# Designing a minibinder against a Ditylenchus destructor acetyltransferase

The target is a GNAT-family acetyltransferase domain-containing protein from Ditylenchus destructor.

Target sequence: MMNFQVWPGIDTYTGVYCTFAFGAFIEEKADETTLEQLVGAIALNDVVPFRREEYTRILNDDAEKYGYITYFLTHPDTKYRGQGIGSNLYRKVLAEYKKRFKRNKYGLFLDVGQRKLEQKKMYEHLGLRKVGEFGYGESDVDDVYAITWNTS

Starting binder, 65 residues: MKLKIYIYEIGDLEDLISKVKNPEIREELREALEEFREAEREGDDWKAVKIALLIIEIAKKYREE

Modelled complex:
């Protein structure tokens, strides 16, 4: 779980910010109408809104050179598995991000709870790699996953 | 299965809501933003995402220009 304002310790309500997002829907026909079911979402901030010094240390590079994925969710119901929803969303966000920022950005990163093994497998499948970890206390540890590319 | 993917231009959700001129709709969106924050605190990511996308759709529909 992520938002761009504060994690952990959300202590202000200044609002949720992200630069853009993609939502994925499946159309289902019921009689004469088309219904849409949300089956995934991915959201990106062009600059991470918190813990920039910590992420700079973890990335071993200026965190402002990287986009930050704040949400990356696919519907948990198994009937939607195996349909490429996550990879389609990731390709969309990556293409849009590169289109908007290709000369000024070096990659993308996200954080994920250390115990979220299925999500981490998905990130590795998409080409992200663990670059560090970040603790909020004794039991709350997030892994930081990143992908980098040559901007020159 | 027919997958449709939409792009959402987002900024600060509070800023987006503040630009809605209809005060009744603006207040409803502020209540939805509080529901979004509650869903985030509860770890209900699906509910949070659904609410956020709904806020964006309504706020853009009722924004003057």
């Amino acid at each position: 779980m992520m938002n761009f304002q504060v994690w952990p310790g959300i202590d202000t309500y200044t609002g949720v910010y992200c630069t853009f997002a993609f939502g994925a829907f499946i159309e289902e026909k019921a009689d004469e109408t088309t219904l849409e079911q949300l089956v995934g979402a991915i959201a990106l901030n062009d600059v991470v809104p918190f813990r920039r010094e910590e992420y700079t240390r973890i990335l071993n590079d200026d965190a402002e050179k990287y986009g930050y994925i704040t949400y990356f969710l696919t519907h948990p119901d198994t009937k939607y598995r195996g349909q490429g929803i996550g990879s389609n969303l990731y390709r969309k966000v990556l293409a849009e991000y590169k289109k908007r920022f290709k000369r000024n950005k070096y990659g993308l990163f996200l954080d994920v709870g250390q115990r979220k093994l299925e999500q981490k497998k998905m990130y590795e499948h998409l080409g992200l790699r663990k670059v560090g970890e970040f603790g909020y206390g004794e039991s709350d540890v997030d892994d930081v996953y990143a992908i980098t590319w040559n901007t020159s | 299965m027919k997958l449709k993917i939409y792009i959402y231009e987002i900024g600060d959700l509070e800023d987006l809501i503040s630009k809605v001129k209809n005060p009744e709709i603006r207040e409803e969106l502020r209540e939805a933003l509080e529901e979004f924050r509650e869903a985030e605190r509860e770890g209900d990511d699906w509910k949070a995402v659904k609410i956020a996308l709904l806020i964006i759709e309504i706020a853009k529909k009722y924004r003057e220009e």

The binder's strand pairs with the target strand running from Thr19 to Ile26. Its three helices reach target Val16 and a patch around target Leu38, Tyr71 and Leu73. Below, residues belong to the binder unless marked as the target's. All structures and binding outcomes here are computed predictions, with no measured affinities behind them.

Each candidate is built on the running best and compared with it, beginning with the starting binder.

## The strand and the adjoining loop

Problem 1. Leu3 lies against target Ile26, Ile85 and Asn88, Tyr8 pairs its backbone with target Ala21, and Glu9 forms a salt bridge with target Arg100. What do Leu3Ser, Tyr8Met and Glu9Gln do together?

Solution. Predicted binding is weaker, and the binder cannot be placed reliably. Lost hydrophobic bulk or lost charge could each contribute.

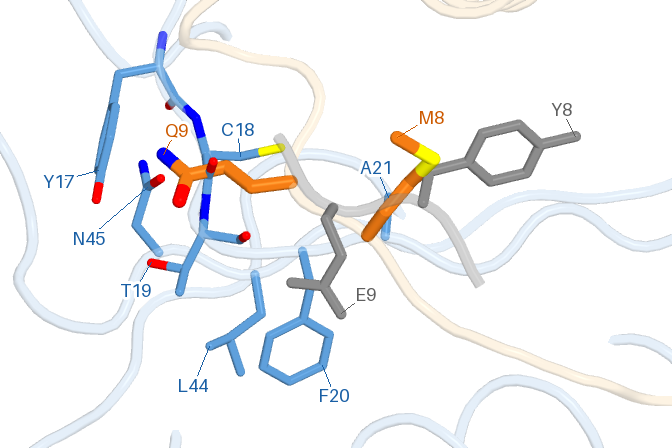
Tyr8Met and Glu9Gln overlaid on the earlier pose near target Thr19, Phe20 and Ala21, with old side chains gray, new ones orange and target residues blue. Each close-up shows one of several predicted models, with close polar atoms joined by dashes; the discussion ignores those that don't recur across predictions.

Problem 2. What if Glu9Gln alone alters the partner of target Arg100?

Solution. The modelled interaction gets weaker, again with an uncertain pose. Glutamine is similar in size but neutral, so the charge pair probably matters.

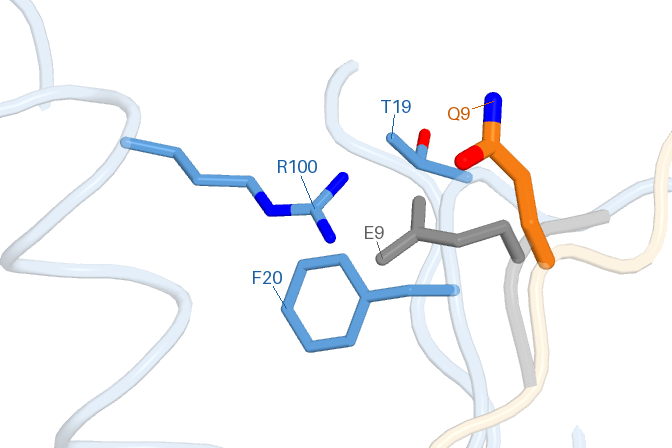
Glu9Gln with target Thr19, Phe20 and Arg100.

Problem 3. Tyr8 pairs with target Ala21, loop residue Gly11 grazes target Val16, Tyr17 and Cys18, and Glu14 in helix 1 has no consistent partner. How do Tyr8Leu, Gly11Ala and Glu14Asp fare?

Solution. Predicted binding is weaker, with no dependable placement. The aromatic ring or glycine's backbone freedom may be needed, but neither is tested alone.

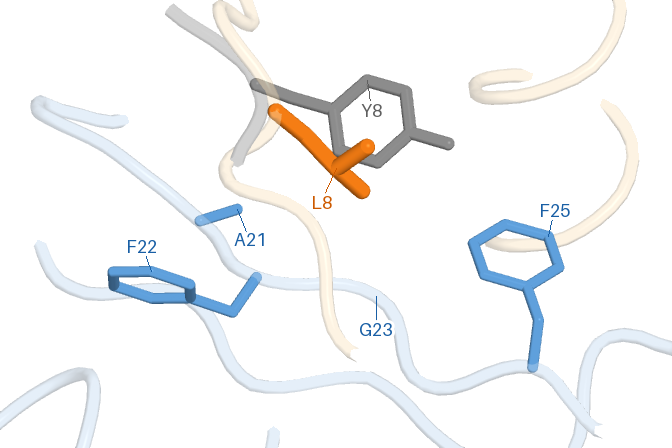
Tyr8Leu beside target Ala21, Phe22 and Phe25.

Problem 4. Glu9 bridges to target Arg100, Gly11 skims the target's Val16 loop region, and Arg37 in helix 2 makes no lasting contact. What follows from Glu9Gln, Gly11Asp and Arg37Met?

Solution. The modelled interaction gets weaker and the pose is unresolved. Glu9Gln could be explanation enough, and the nearby aspartate evidently does not compensate. The starting binder remains the running best.

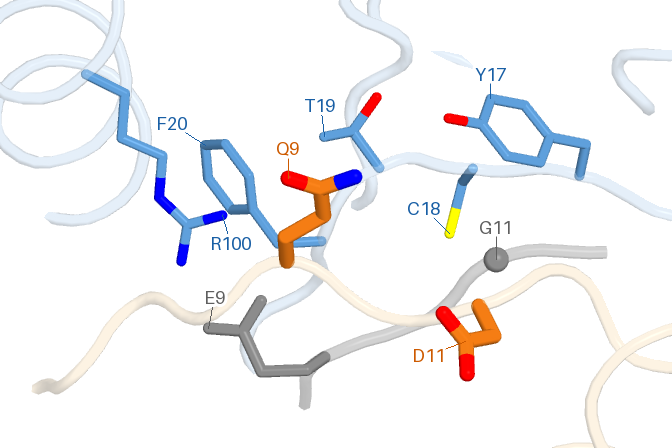
Glu9Gln and Gly11Asp overlaid on the earlier pose near target Cys18, Thr19 and Arg100.

## Helix 2 and the strand's side chains

Problem 5. Arg37 has no regular target partner. Does Arg37His matter?

Solution. Predicted binding is about the same. Histidine finds no partner either, which probably explains the indifference, and is not kept.

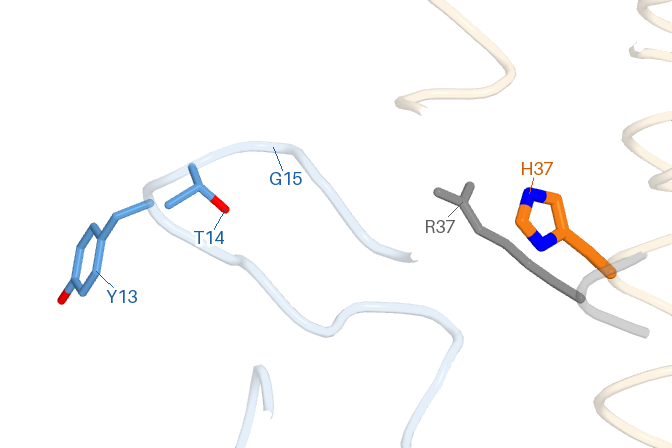
Arg37His near target Tyr13, Thr14 and Gly15.

Problem 6. Leu3 contacts target Ile26, Ile85 and Asn88, while Ile7 contacts target Phe22 and Glu96. What do Leu3Ile and Ile7Gln bring?

Solution. The modelled interaction is essentially unchanged, so neither is adopted here. Ile3 trades target Asn88 for Gln83. Gln7 keeps its neighbors and hydrogen-bonds to target Glu96, a gain perhaps offset by the cost of shedding water from polar groups.

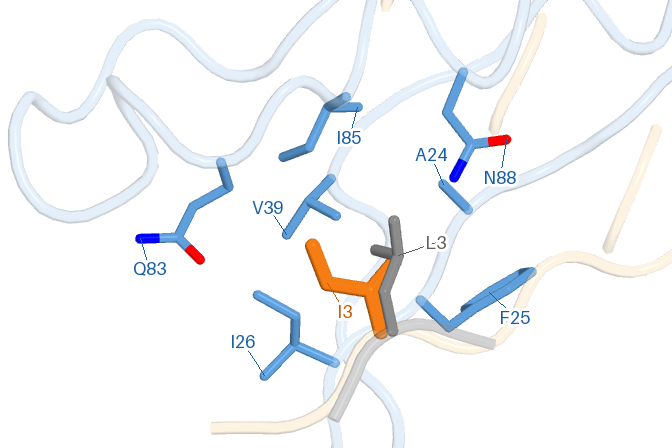
Leu3Ile among target Ile26, Gln83, Ile85 and Asn88.

Problem 7. Glu40 in helix 2 hydrogen-bonds to target Tyr71. What happens when Glu40Asp joins Leu3Ile, by target Ile85, and Ile7Gln, by target Phe22?

Solution. Predicted binding is stronger, and all three mutations enter the running best. Asp40 keeps the bond, Gln7 bonds to target Glu96, and Ile3 retains only target Ile85. Gly11 gains a backbone hydrogen bond to target Cys18, while Lys50 leaves target Leu38. Comparison with candidate 6 points to Glu40Asp, at least in this combination. Its shorter side chain may draw the binder closer.

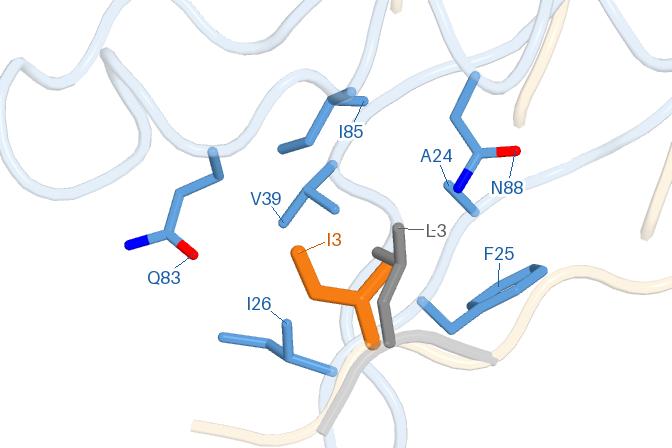
Leu3Ile beside target Ile26 and Ile85.

## Around target Tyr71 and the strand pocket

Problem 8. Asp45 and Val49 in helix 3 both rest against target Tyr71 and Leu73. How does this patch take Asp45Leu and Val49Met?

Solution. The modelled interaction gets weaker. Both contacts persist, Met49 reaches target Ala41, and Tyr8 and Lys50 gain contacts, but Leu13 loses its backbone bond to target Val16. Extra bulk may shift the binder.

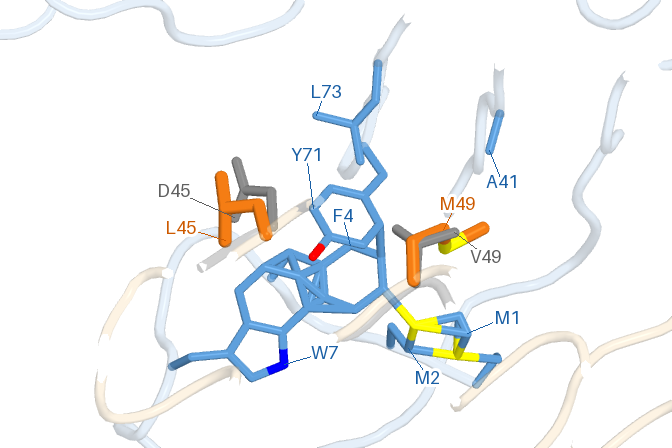
Val49Met and Asp45Leu against target Ala41, Tyr71 and Leu73.

Problem 9. Leu13 meets target Val16 through packing and a backbone bond, and Asp40 bonds to target Tyr71. What is the effect of Leu13Tyr with Asp40Tyr?

Solution. Predicted binding is much weaker, and no trustworthy pose emerges. Either ring could crowd a close contact, and position 40 also loses its carboxylate.

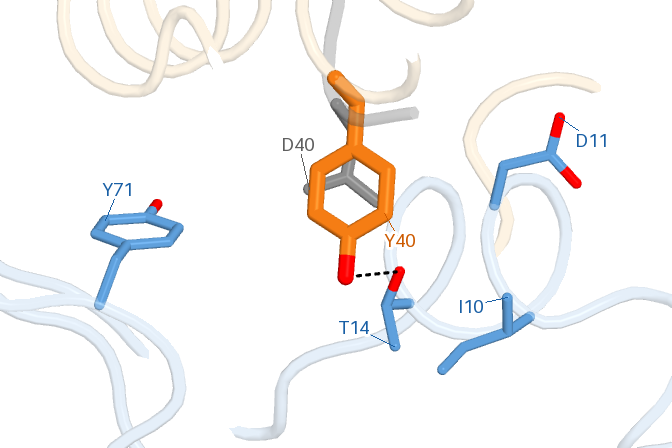
Asp40Tyr near target Ile10, Asp11, Thr14 and Tyr71.

Problem 10. Ile5 fills a pocket of target Phe22, Ala24, Asn88, Leu89 and Lys92. Arg37 brushes target Thr14 and Gly15, and Val49 meets target Tyr71 and Leu73. What do Ile5Phe, Arg37Ile and Val49Met do?

Solution. The modelled interaction gets weaker. Phe5 loses target Phe22, Ile37 has no stable contact, and Met49 extends to target Ala41 and Ala43. Val49Met, shared with candidate 8, is a suspect, though not isolated here. The running best is still candidate 7.

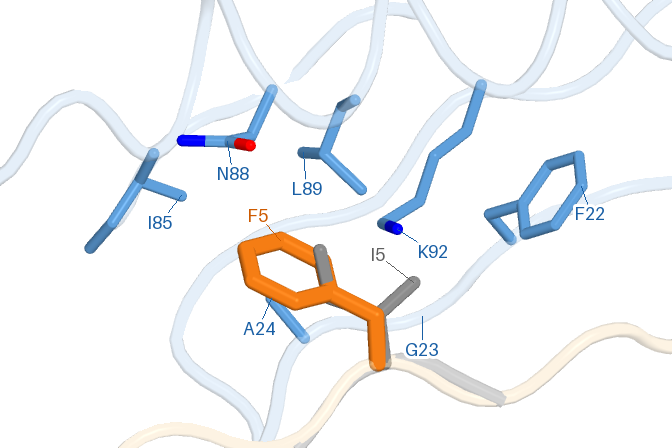
Ile5Phe among target Phe22, Ala24, Leu89 and Lys92.

## The helices near target Val16

Problem 11. Arg37 only skims target Thr14 and Gly15. What does Arg37Ile do alone?

Solution. Predicted binding is about level, and the mutation is set aside. Ile37 reaches target Val16 and Ile3 regains target Ile26, apparently too little to matter.

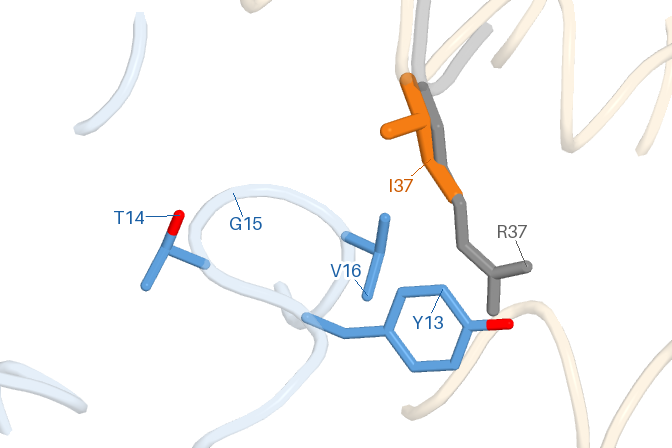
Arg37Ile near target Thr14, Gly15 and Val16.

Problem 12. Glu14 lightly touches target Thr14 and Gly15. How does the charge reversal Glu14Arg fare?

Solution. The modelled interaction gets stronger, giving a new running best. Arg14 lies against target Val16. No salt bridge appears, so its long aliphatic stem may be what helps.

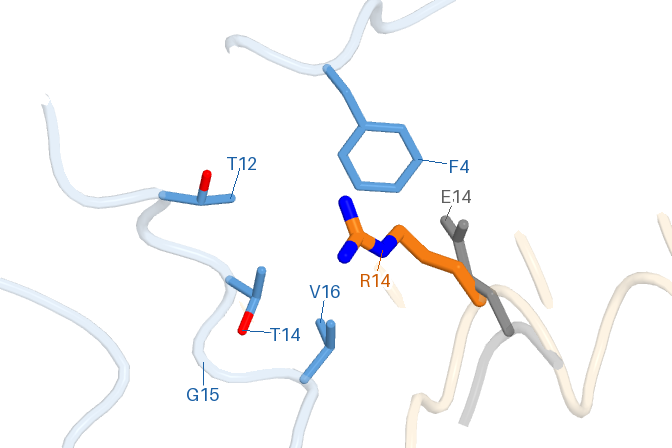
Glu14Arg beside target Thr14, Gly15 and Val16.

Problem 13. With Arg14 present, Arg37 also contacts target Val16. What does Arg37Ile do in this setting?

Solution. Predicted binding is stronger, and Ile37 is carried forward. It keeps the same partner, so contacts alone do not explain the result. Isoleucine may suit valine better while removing a positive charge near Arg14, which would fit its lack of effect alongside Glu14.

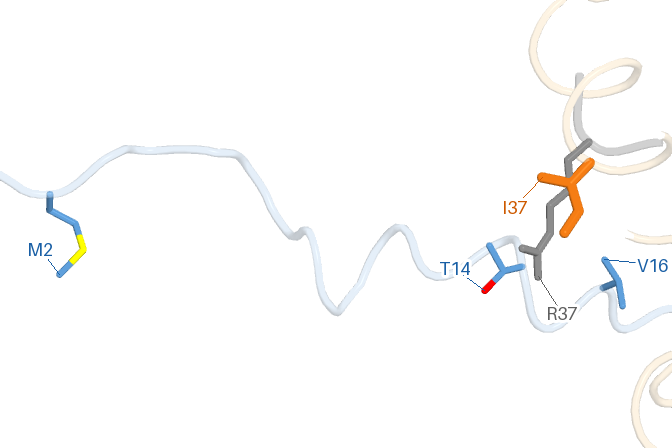
Arg37Ile with target Met2, Thr14 and Val16.

Problem 14. Neither Glu34 in helix 2 nor Ala52 in helix 3 consistently touches the target. What comes of Glu34Arg and Ala52Met?

Solution. The modelled interaction gets stronger, and both join the running best. Arg34 remains unpartnered and Met52 just grazes target Tyr71. Lys4 gains packing with target Glu27 and Ile10 with target Phe20, while Phe36 leaves target Val16. The benefit may be indirect and cannot be assigned to either mutation.

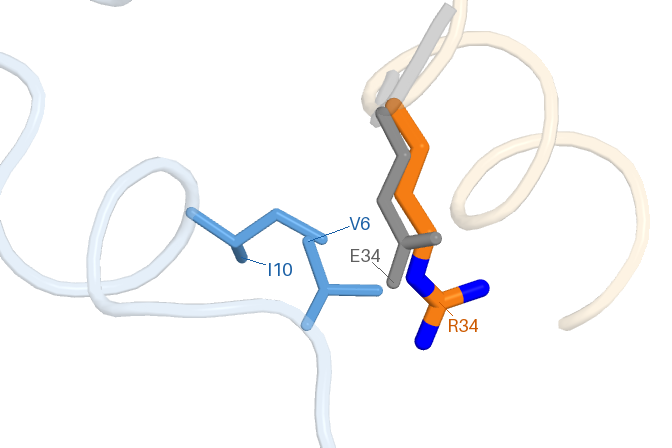
Glu34Arg near target Val6 and Ile10.

## The strand pocket and helix 3

Problem 15. Ile5 sits among target Phe22, Ala24, Asn88, Leu89 and Lys92. What does Ile5Phe do by itself?

Solution. Predicted binding hardly changes, so Ile5 stays. The ring loses target Phe22 but keeps the other neighbors, suggesting a pocket that tolerates extra size without rewarding it.

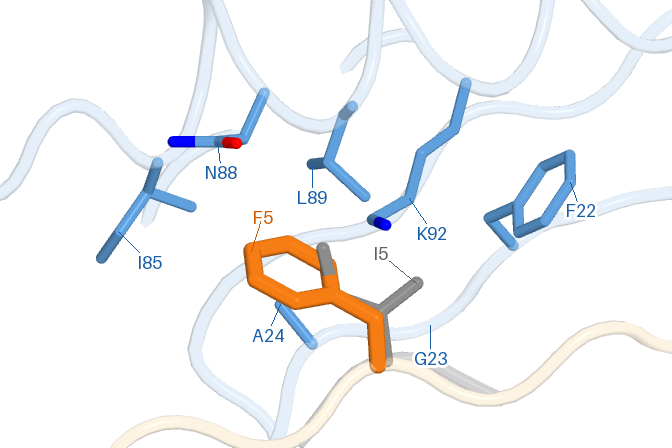
Ile5Phe with target Phe22, Ala24, Asn88, Leu89 and Lys92.

Problem 16. Trp46 spans target Leu38, Val39, Leu73, Thr74 and His75, while Leu53 brushes target Phe25, Leu35 and Leu38. How do Trp46Leu and Leu53Met fare?

Solution. The modelled interaction gets weaker. Leu46 only skims target Leu38, Leu73 and His75, although Met53 settles against target Gly23 and Leu38. Tyr8 loses target Phe25 and Asp45 loses target Leu73. Removing the broad indole is the likely cause, though it is not tested separately.

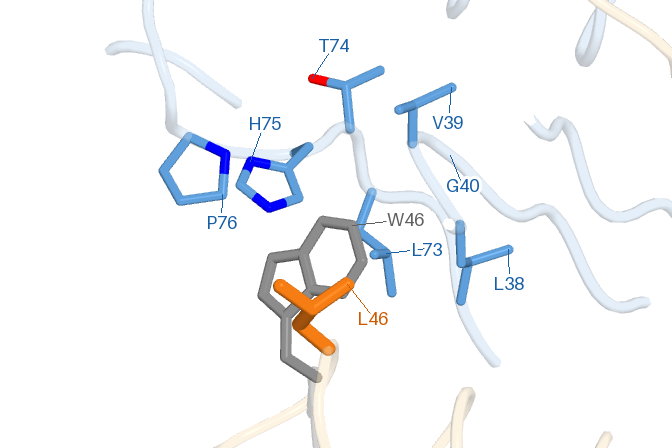
Trp46Leu near target Leu38, Val39, Leu73 and His75.

Problem 17. Val49 rests against target Tyr71 and Leu73. What does Val49Met do alone?

Solution. Predicted binding is weaker. Met49 adds target Ala41 and Ala43, but Lys2 loses its backbone bond to target Glu27, and Tyr8 and Lys50 lose target Phe25 and Leu38, respectively. The longer side chain may wedge the surfaces apart, consistent with candidates 8 and 10.

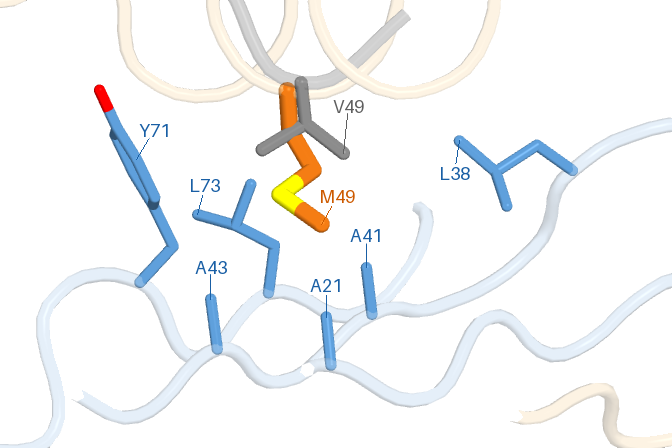
Val49Met among target Ala41, Ala43, Tyr71 and Leu73.

## What this target wants

The overall best is candidate 14, carrying Leu3Ile, Ile7Gln, Glu14Arg, Glu34Arg, Arg37Ile, Glu40Asp and Ala52Met. Its predicted binding is much stronger than the starting binder's, and its interface is modelled with confidence.

Final sequence: MKIKIYQYEIGDLRDLISKVKNPEIREELREALREFIEADREGDDWKAVKIMLLIIEIAKKYREE

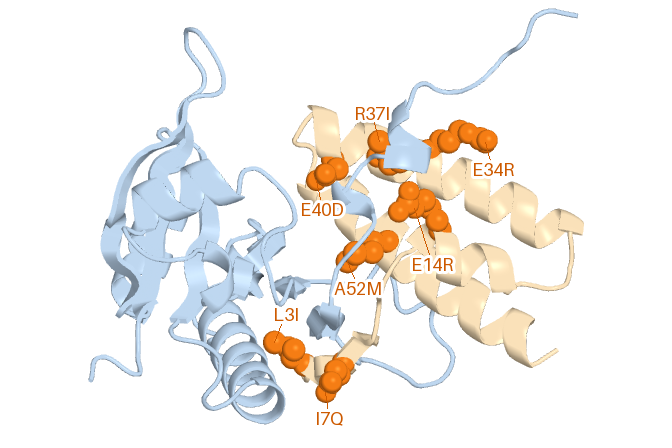
The final complex, with the target pale blue, the binder pale orange and side chains that differ from the start as orange spheres.

The predictions favor a backbone-paired strand with hydrophobic side chains at positions 3 and 5 and a negative charge at 9 for target Arg100. Gln7 can hydrogen-bond to target Glu96. Tyr8, Gly11 and Leu13 seem worth keeping, though each is changed only in combination.

On the helices, they favor Arg14 together with Ile37 around target Val16, a short acid at 40 for target Tyr71, a broad aromatic at 46 between target Leu38 and His75, and compact valine at 49. Arg34 and Met52 are supported only as a pair.

They argue against neutralizing Glu9, lengthening Val49 to methionine, placing tyrosines at both 13 and 40 and, less certainly, shrinking Trp46. A new local contact is a poor trade if it disturbs the rest of the interface.